Substitutions in an antibody Fv against a bacterial XRE family transcriptional regulator

The starting design was this Fv: VH: EVQLVESGGGLIQPGGSLRLSCAASGLILRVSSASWVRQAPGKGLEWVSVLFITGKTNYAGSVKGRFTISRDNSKNTLYLQMNSLRAEDTAVYYCARSFASAGMDVWGQGTTVTVSS VL: DIQMTQSPSSLSASVGDRVTITCRASQSSEFYVNWYQQKPGKAPKLLIYATDKLQSGVPSRFSGSGSGTDFTLTISSLQPEDFATYYCQQLSNSLRLTFGPGTKVDIK

Its target, the XRE family regulator, had this sequence: MSQRIKLPPLVSLVRLREGRGLDQRGLAAELGVSPGAVAQWERGYNLPGTDNLLALANLFGCSVDTVLGREPPTVSS

A model of the two together, with the target as the first chain:
């Protein structure tokens, strides 16, 4: 296990976050993580842990699969 | 309308325990970061504890090990369990939440805790 | 831990004056500074979030600025309802919140 595989950028998270008017620092403050951690998730250098994924899904009112970009977001109201 | 209502304050002797409650309406605490903030008579604001939307918690050094923040999602209520109370814990205790902006945009009216022999 | 200071601790000003309040952190944080107004017997009210963004319902005479360790709240033309105590607040990189000690603004 010599190096991490870079993942595709998590474009779905960027879109969900921007749709709520949040920047990376604002999202980080809500989650209790560093802004750098959010940036790494969105750029594909790391994945959110399970607790962060569940919090994101709850915050955005969507599935974990939607946060990960595996399915499109449903219309929220 | 969005509202936070604190309760559970009172007069207690040093070494005693109290549990404060903060009932939320018009907002969902599960998707908000929430804090307890206190203000001693004639003094400034002092942050006490935070519960992030991930369930992570943090505490001011002066209360760590004595106070516990928690949330009951089914009741949409935030709690502060305060043990081993001291005279210097005497204050008005506010609950406050942040959403989307990391600023505390909703505050309760406060509940008063007096620790006195 | 970040320690926050505010300057001045108190001031007297007249209606129409430009008022500037500064907040200094003992070390920088990756997180924003927020500003709150508090009147006696009342809960604090958010004025400025994310260092320079105006909270909904707050008059445009309030503004915030700053970076690093130095932050400023400005009231461009003081009004009678602005006599209050003002607090800055920041989340540290260790995920602790800290308020400044407050600045009391009194009518002259």
């Amino acid at each position: 296990m010599s190096q991490r595989i870079k993942l595709p950028p998590l474009v779905s998270l960027v879109r969900l976050r921007e749709g709520r008017g949040l920047d990376q620092r604002g999202l980080a403050a809500e989650l209790g993580v560093s802004p750098g951690a959010v940036a790494q998730w969105e750029r594909g250098y790391n994945l959110p842990g399970t607790d962060n994924l569940l919090a994101l899904a709850n915050l955005f009112g969507c599935s974990v699969d939607t946060v990960l970009g595996r399915e499109p977001p449903t219309v929220s109201s | 309308e969005v509202q936070l209502v604190e309760s559970g304050g009172g007069l207690i002797q040093p070494g005693g325990s109290l549990r404060l409650s903060c009932a939320a309406s018009g907002l969902i605490l599960r998707v908000s970061s929430a804090s307890w903030v206190r203000q001693a008579p004639g003094k400034g604001l002092e942050w006490v504890s935070v519960l992030f939307i991930t369930g992570k918690t943090n505490y001011a050094g002066s209360v760590k090990g004595r106070f516990t923040i928690s949330r009951d999602n089914s009741k949409n209520t935030l709690y502060l369990q305060m043990n081993s109370l001291r005279a210097e814990d005497t204050a008005v205790y506010y609950c406050a939440r942040s959403f989307a902006s990391a600023g505390m945009d909703v505050w309760g009216q406060g509940t008063t805790v007096t620790v006195s022999s | 831990d970040i320690q926050m200071t505010q300057s001045p601790s108190s001031l007297s000003a007249s209606v129409g004056d430009r008022v500037t309040i500064t907040c200094r952190a003992s070390q920088s944080s990756e997180f924003y500074v927020n500003w709150y107004q508090q009147k006696p017997g009342k809960a604090p009210k958010l004025l400025i979030y994310a260092t320079d963004k105006l909270q909904s319902g707050v008059p445009s005479r309030f503004s915030g600025s700053g970076s690093g360790t130095d932050f400023t709240l400005t009231i461009s033309s003081l009004q009678p309802e602005d006599f209050a105590t003002y607090y800055c607040q920041q989340l540290s990189n260790s995920l602790r919140l800290t308020f400044g000690p407050g600045t009391k603004v009194d009518i002259k």

Numbering is sequential along each chain. Every structure, and every gain, loss or lack of change in binding, was computed rather than measured.

The Fv sat across a largely helical surface. VH Ser33, Ile53, Ser98, Phe99 and Ala100 hydrogen bonded to target Glu30. VH Phe52 lay against target Leu31 and Gly32, while VH Arg30 and Val31 reached target Asn58. VL covered the neighbouring patch, including target Asp23, Arg25, Ala29 and Pro35.

The first candidate changed VL glutamate 30 to methionine and VL phenylalanine 31 to leucine. The pair was predicted to impair binding severely. VL Glu30 had made a backbone hydrogen bond to target Arg25 and touched Pro35, and VL Phe31 had covered target Ala28, Ala29 and Pro35. No reliable pose emerged, and the two effects could not be separated.

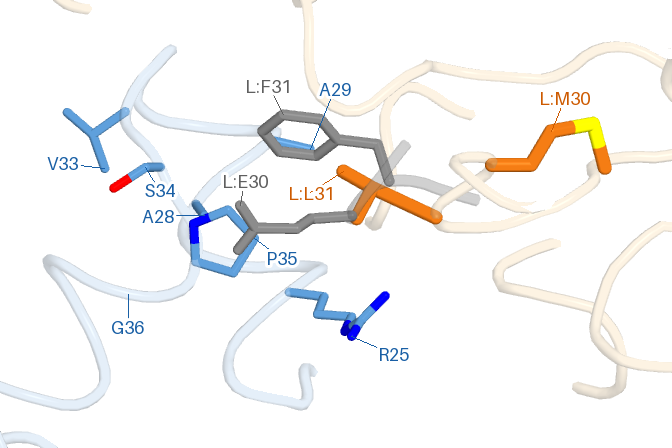
VL glutamate 30 to methionine and phenylalanine 31 to leucine near target Arg25, Ala28, Ala29 and Pro35, with old side chains gray, new ones orange and target residues blue. In every panel, a dashed line is a polar contact in that particular model; the discussion ignores those that don't recur across predictions.

Changing VL phenylalanine 31 to tyrosine greatly impaired predicted binding. The complex could not be modelled with confidence. Tyrosine adds only a hydroxyl, so the nonpolar patch of target Ala28, Ala29 and Pro35 may have lacked room or a partner for it.

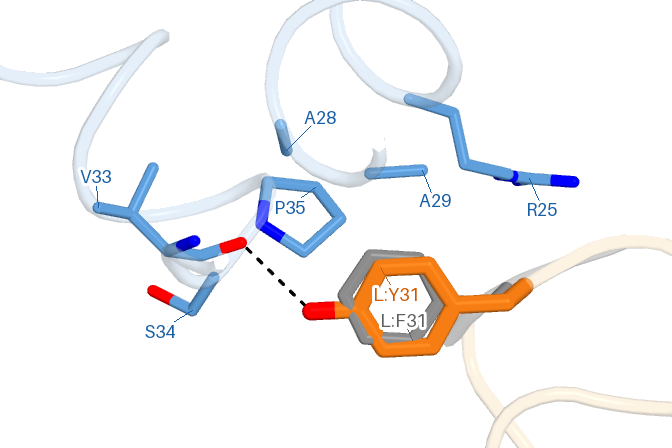
VL phenylalanine 31 to tyrosine beside target Ala28, Ala29 and Pro35.

VH arginine 30 to lysine left predicted binding about the same and was not kept. Arginine had hydrogen bonded to and rested against target Asn58, whereas the shorter lysine found no lasting contact. That interaction therefore seemed to contribute little.

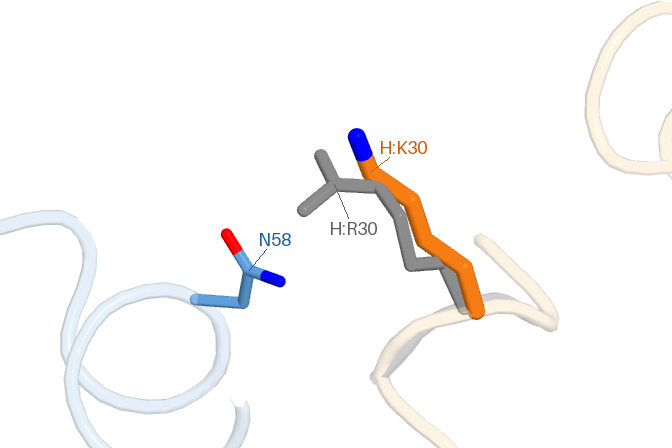
VH arginine 30 to lysine beside target Asn58.

With VH phenylalanine 52 changed to isoleucine, binding was predicted to be heavily impaired. The ring had lain on target Leu31 and Gly32, and its replacement gave no dependable pose. Glycine leaves the backbone exposed, and a flat ring probably covered it better than a branched side chain could.

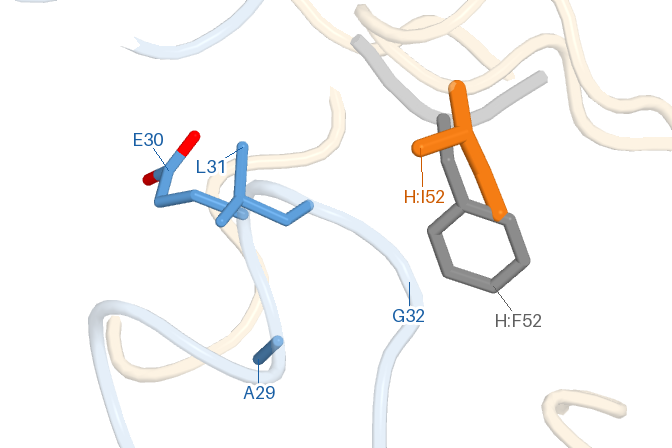
VH phenylalanine 52 to isoleucine near target Leu31 and Gly32.

Another candidate took VH phenylalanine 52 to lysine, which also sharply impaired computed binding. Its placement was uncertain, but a flexible, charged chain was presumably a poor substitute for an aromatic face against target Leu31 and Gly32.

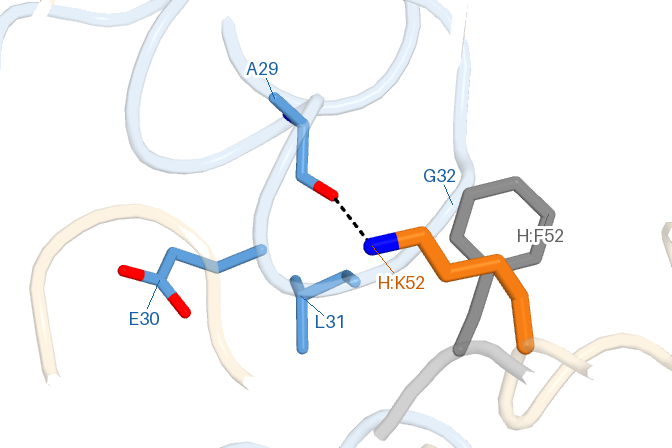
VH phenylalanine 52 to lysine near target Leu31 and Gly32.

VH valine 31 to serine came together with VH phenylalanine 52 to tryptophan. This candidate was predicted to improve binding and became the best design so far. VH Val31 had leaned on target Asn58 and Leu59, while serine hydrogen bonded to the Asn58 backbone. Tryptophan retained the packing on target Leu31 and Gly32 with a broader ring. Elsewhere, VH Lys56 gained a salt bridge to target Asp51, and VH Ser33 and Ile53 lost hydrogen bonds to target Glu30. The loops may have settled into a better overall fit, though neither substitution could be credited alone. Both were carried forward.

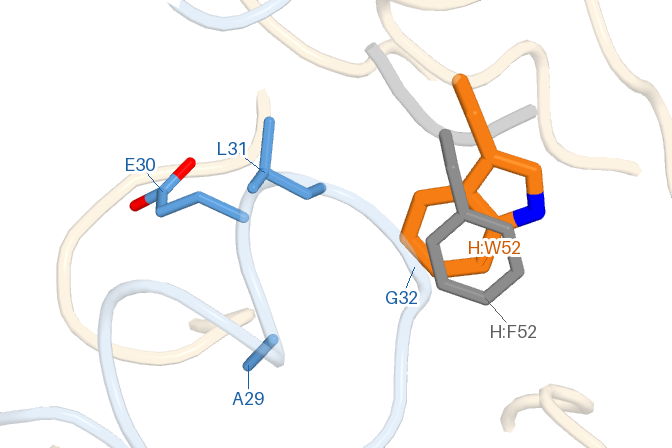
VH phenylalanine 52 to tryptophan near target Leu31 and Gly32.

Combining VH serine 101 to glycine with VL phenylalanine 31 to arginine was predicted to impair binding greatly. VH Ser101 had lain close to target Gly26, Ala29 and Glu30, and VL Phe31 had covered the alanine and proline patch. With no trustworthy pose, a looser loop and a charge on a nonpolar surface were both possible causes.

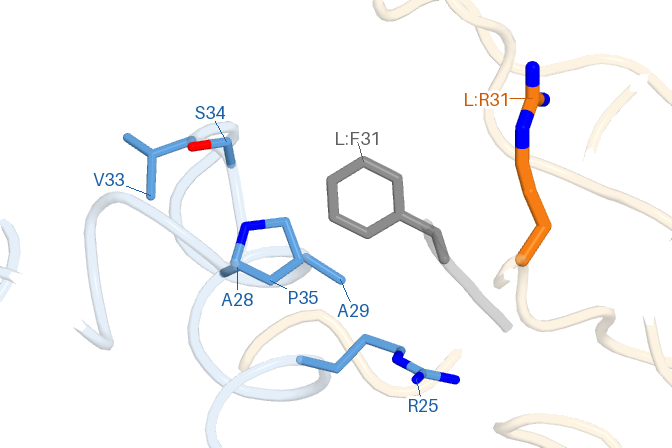
VL phenylalanine 31 to arginine, overlaid on the earlier design's pose, with target Ala28, Ala29 and Pro35.

VL leucine 95 to valine caused a large impairment in predicted binding. Leucine had rested on target Gly32, and the variant could not be placed reliably. The shorter valine may have failed to reach a residue that has no side chain to meet it.

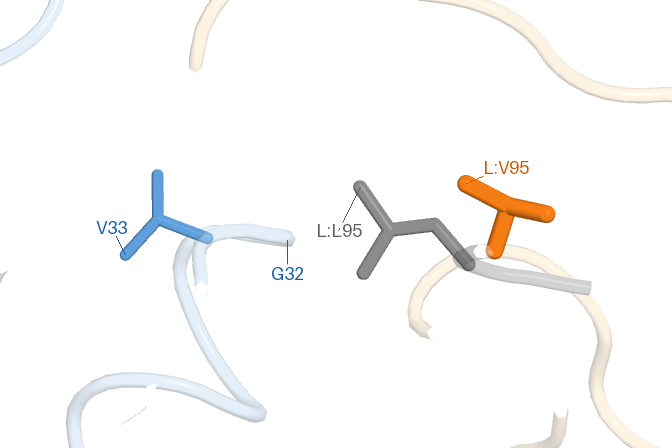
VL leucine 95 to valine beside target Gly32 and Val33.

Next, VH serine 101 to aspartate was paired with VL leucine 95 to glutamine. Modelled binding was severely impaired, and the pose was unresolved. Aspartate might have been repelled by nearby target Glu30, and polar glutamine might have replaced leucine poorly on target Gly32, but neither substitution was tested alone.

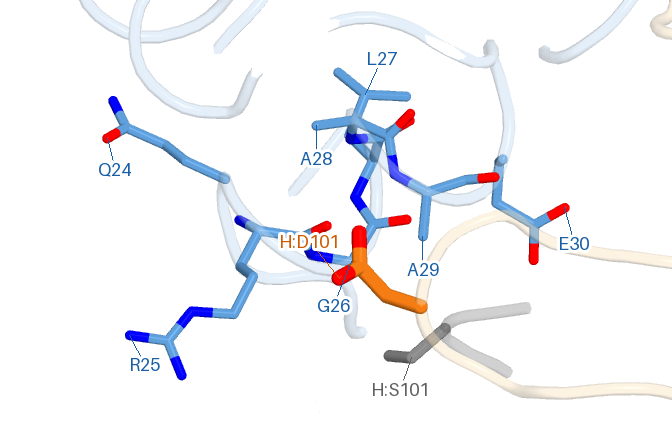
VH serine 101 to aspartate, overlaid on the earlier design's pose, with target Gly26, Ala29 and Glu30.

VH isoleucine 53 to lysine was predicted to impair binding. Isoleucine had nestled against target Ala55 and Leu59. Lysine kept the Leu59 contact and formed a salt bridge with target Glu30, and VL Leu95 picked up target Val33. However, the Ala55 contact disappeared, as did the VH Arg30 packing and VH Ser31 hydrogen bond at target Asn58. The new charge pair apparently did not repay the disturbed fit along that helix.

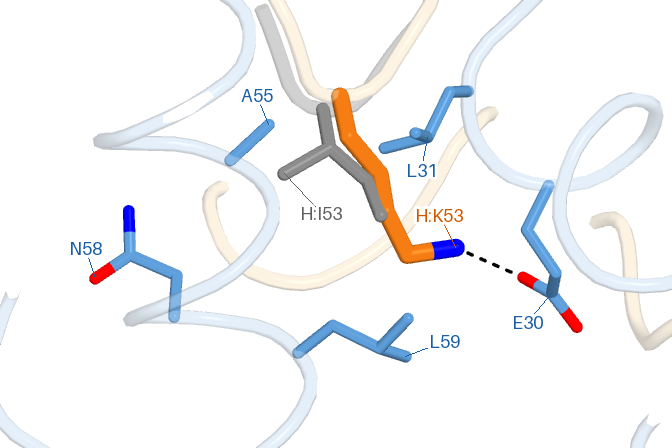
VH isoleucine 53 to lysine among target Glu30, Ala55, Asn58 and Leu59.

Changing VH alanine 102 to methionine impaired predicted binding. Alanine had only grazed target Ala29 and Glu30, whereas methionine pressed against both and made a backbone hydrogen bond to the glutamate. VH Trp52, Thr54 and Ser98 also gained contacts. Yet VH Lys56 lost its salt bridge to target Asp51, and VH Arg30 its packing on target Asn58. The added bulk may have shifted the Fv at a cost the new contacts did not cover.

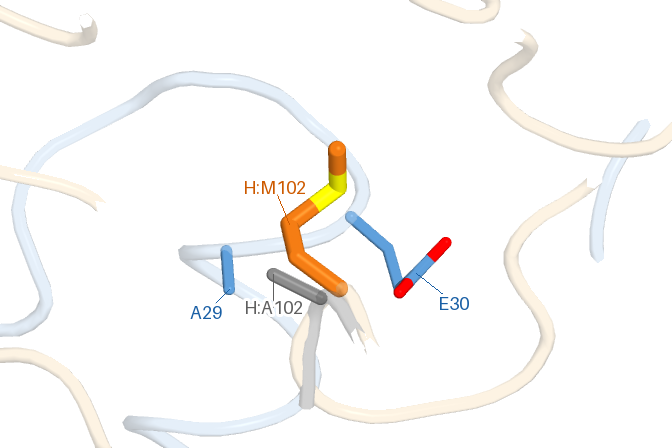
VH alanine 102 to methionine beside target Ala29 and Glu30.

For VH tryptophan 52 to threonine with VH threonine 54 to leucine, the prediction was strongly impaired binding. No convincing pose was found. Removing the ring from target Leu31 and Gly32 was consistent with the earlier nonaromatic replacements, although leucine might also have crowded target Asp51, Asn52 and Ala55, which VH Thr54 had just brushed.

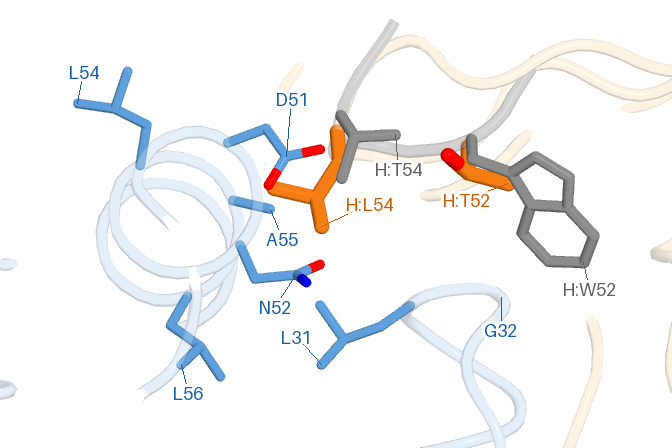
VH tryptophan 52 to threonine and threonine 54 to leucine, overlaid on the earlier design's pose, with target Leu31, Gly32, Asp51 and Asn52.

VL phenylalanine 31 to arginine was then tried alone. It was predicted to impair binding drastically, again leaving the pose uncertain. The substitution was thus damaging even without glycine at VH 101, probably because a charged group suited target Ala28, Ala29 and Pro35 far less than a phenyl ring did.

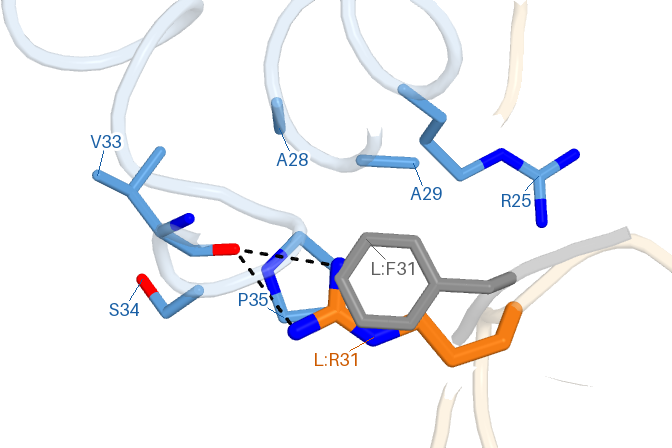
VL phenylalanine 31 to arginine beside target Ala28, Ala29 and Pro35.

When VL tyrosine 32 was changed to glutamine, computed binding was impaired. Glutamine preserved the hydrogen bond to target Asp23 and the contact with Arg25, but no longer packed against the aspartate. VL Glu30 also lost its backbone hydrogen bond to target Arg25. The ring seemed to supply surface and loop support beyond its polar tip.

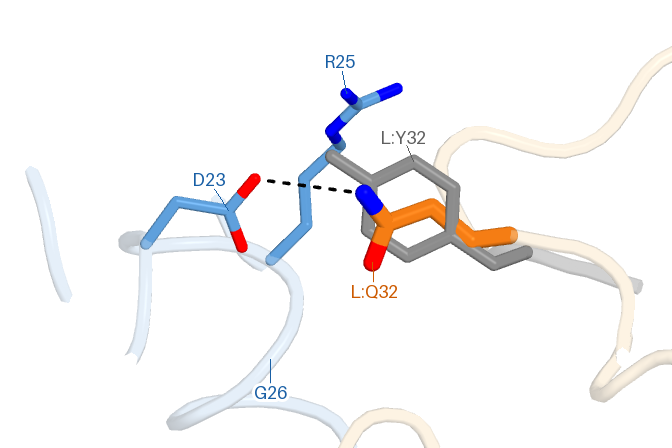
VL tyrosine 32 to glutamine near target Asp23 and Arg25.

VH phenylalanine 99 to glycine was predicted to improve binding, and this candidate became the best design so far. The ring had only skimmed target Arg20 and Glu30, and glycine stayed in faint contact with the glutamate. VH Ala102 now settled on target Ala29, while VH Ala100 lost its backbone hydrogen bond to target Glu30. Shedding little-used bulk, or gaining backbone freedom, may have let the loop sit better.

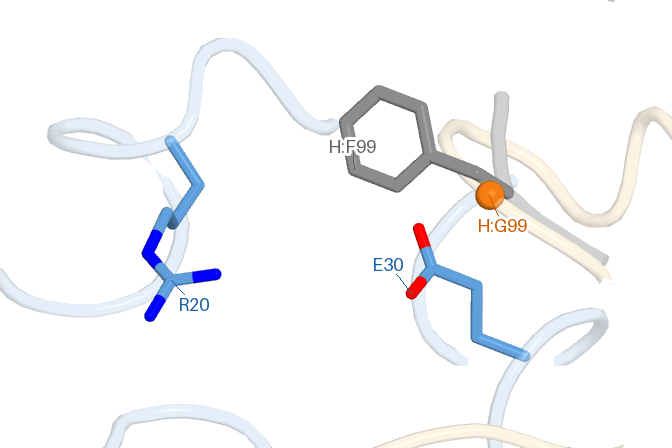
VH phenylalanine 99 to glycine near target Arg20 and Glu30.

On that background, VH alanine 100 to tyrosine was combined with VH alanine 102 to isoleucine. Together they greatly impaired predicted binding. VH Ala100 had lightly touched target Leu22 and Glu30, and tyrosine now lay against target Arg20 and Leu22. Isoleucine, however, scarcely met target Ala29, where alanine had packed. Hydrogen bonds from VH Ser31 to target Asn58 and from the VH Ser101 backbone to target Glu30 were lost, suggesting that the enlarged loop fitted less well.

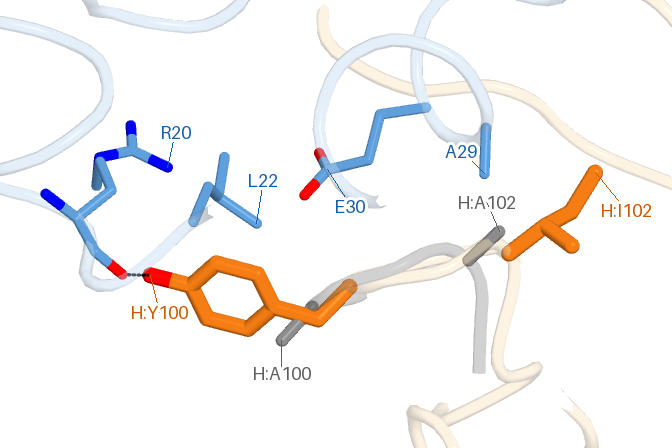
VH alanine 100 to tyrosine and alanine 102 to isoleucine near target Arg20, Leu22, Ala29 and Glu30.

The best design overall carried VH valine 31 to serine, phenylalanine 52 to tryptophan and phenylalanine 99 to glycine. Together these were predicted to improve binding greatly over the start, with moderate confidence in the modelled interface.

Its sequence was: VH: EVQLVESGGGLIQPGGSLRLSCAASGLILRSSSASWVRQAPGKGLEWVSVLWITGKTNYAGSVKGRFTISRDNSKNTLYLQMNSLRAEDTAVYYCARSGASAGMDVWGQGTTVTVSS VL: DIQMTQSPSSLSASVGDRVTITCRASQSSEFYVNWYQQKPGKAPKLLIYATDKLQSGVPSRFSGSGSGTDFTLTISSLQPEDFATYYCQQLSNSLRLTFGPGTKVDIK

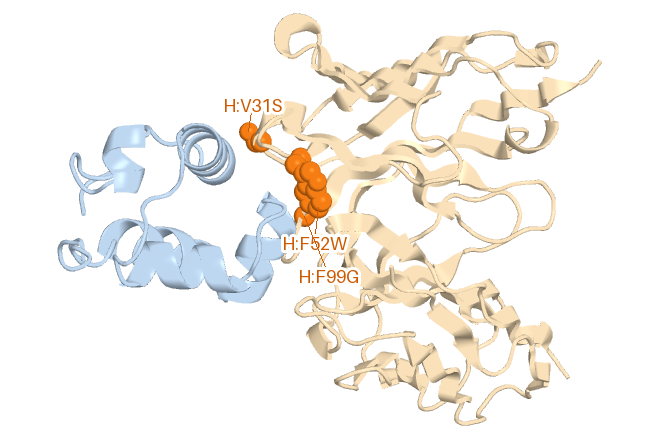
The whole final complex, with the target pale blue, the binder pale orange and side chains that differ from the start as orange spheres.

Against this target, the predictions favored an aromatic ring at VH 52 over target Leu31 and Gly32, with tryptophan there and serine at VH 31 as the best pairing tried. They favored phenylalanine at VL 31 on target Ala28, Ala29 and Pro35, tyrosine at VL 32 against target Asp23 and Arg25, leucine at VL 95 reaching target Gly32, and nonpolar isoleucine at VH 53 on target Ala55 and Leu59. Small residues were preferred across VH 99 to 102, near target Ala29 and Glu30. The VH Lys56 salt bridge to target Asp51 accompanied the better designs but was never tested directly.

The predictions argued against adding charge or a hydroxyl at the nonpolar contacts, shortening VL Leu95, and enlarging VH Ala102 alone or with VH Ala100. New local contacts repeatedly failed to help when others were lost across the interface.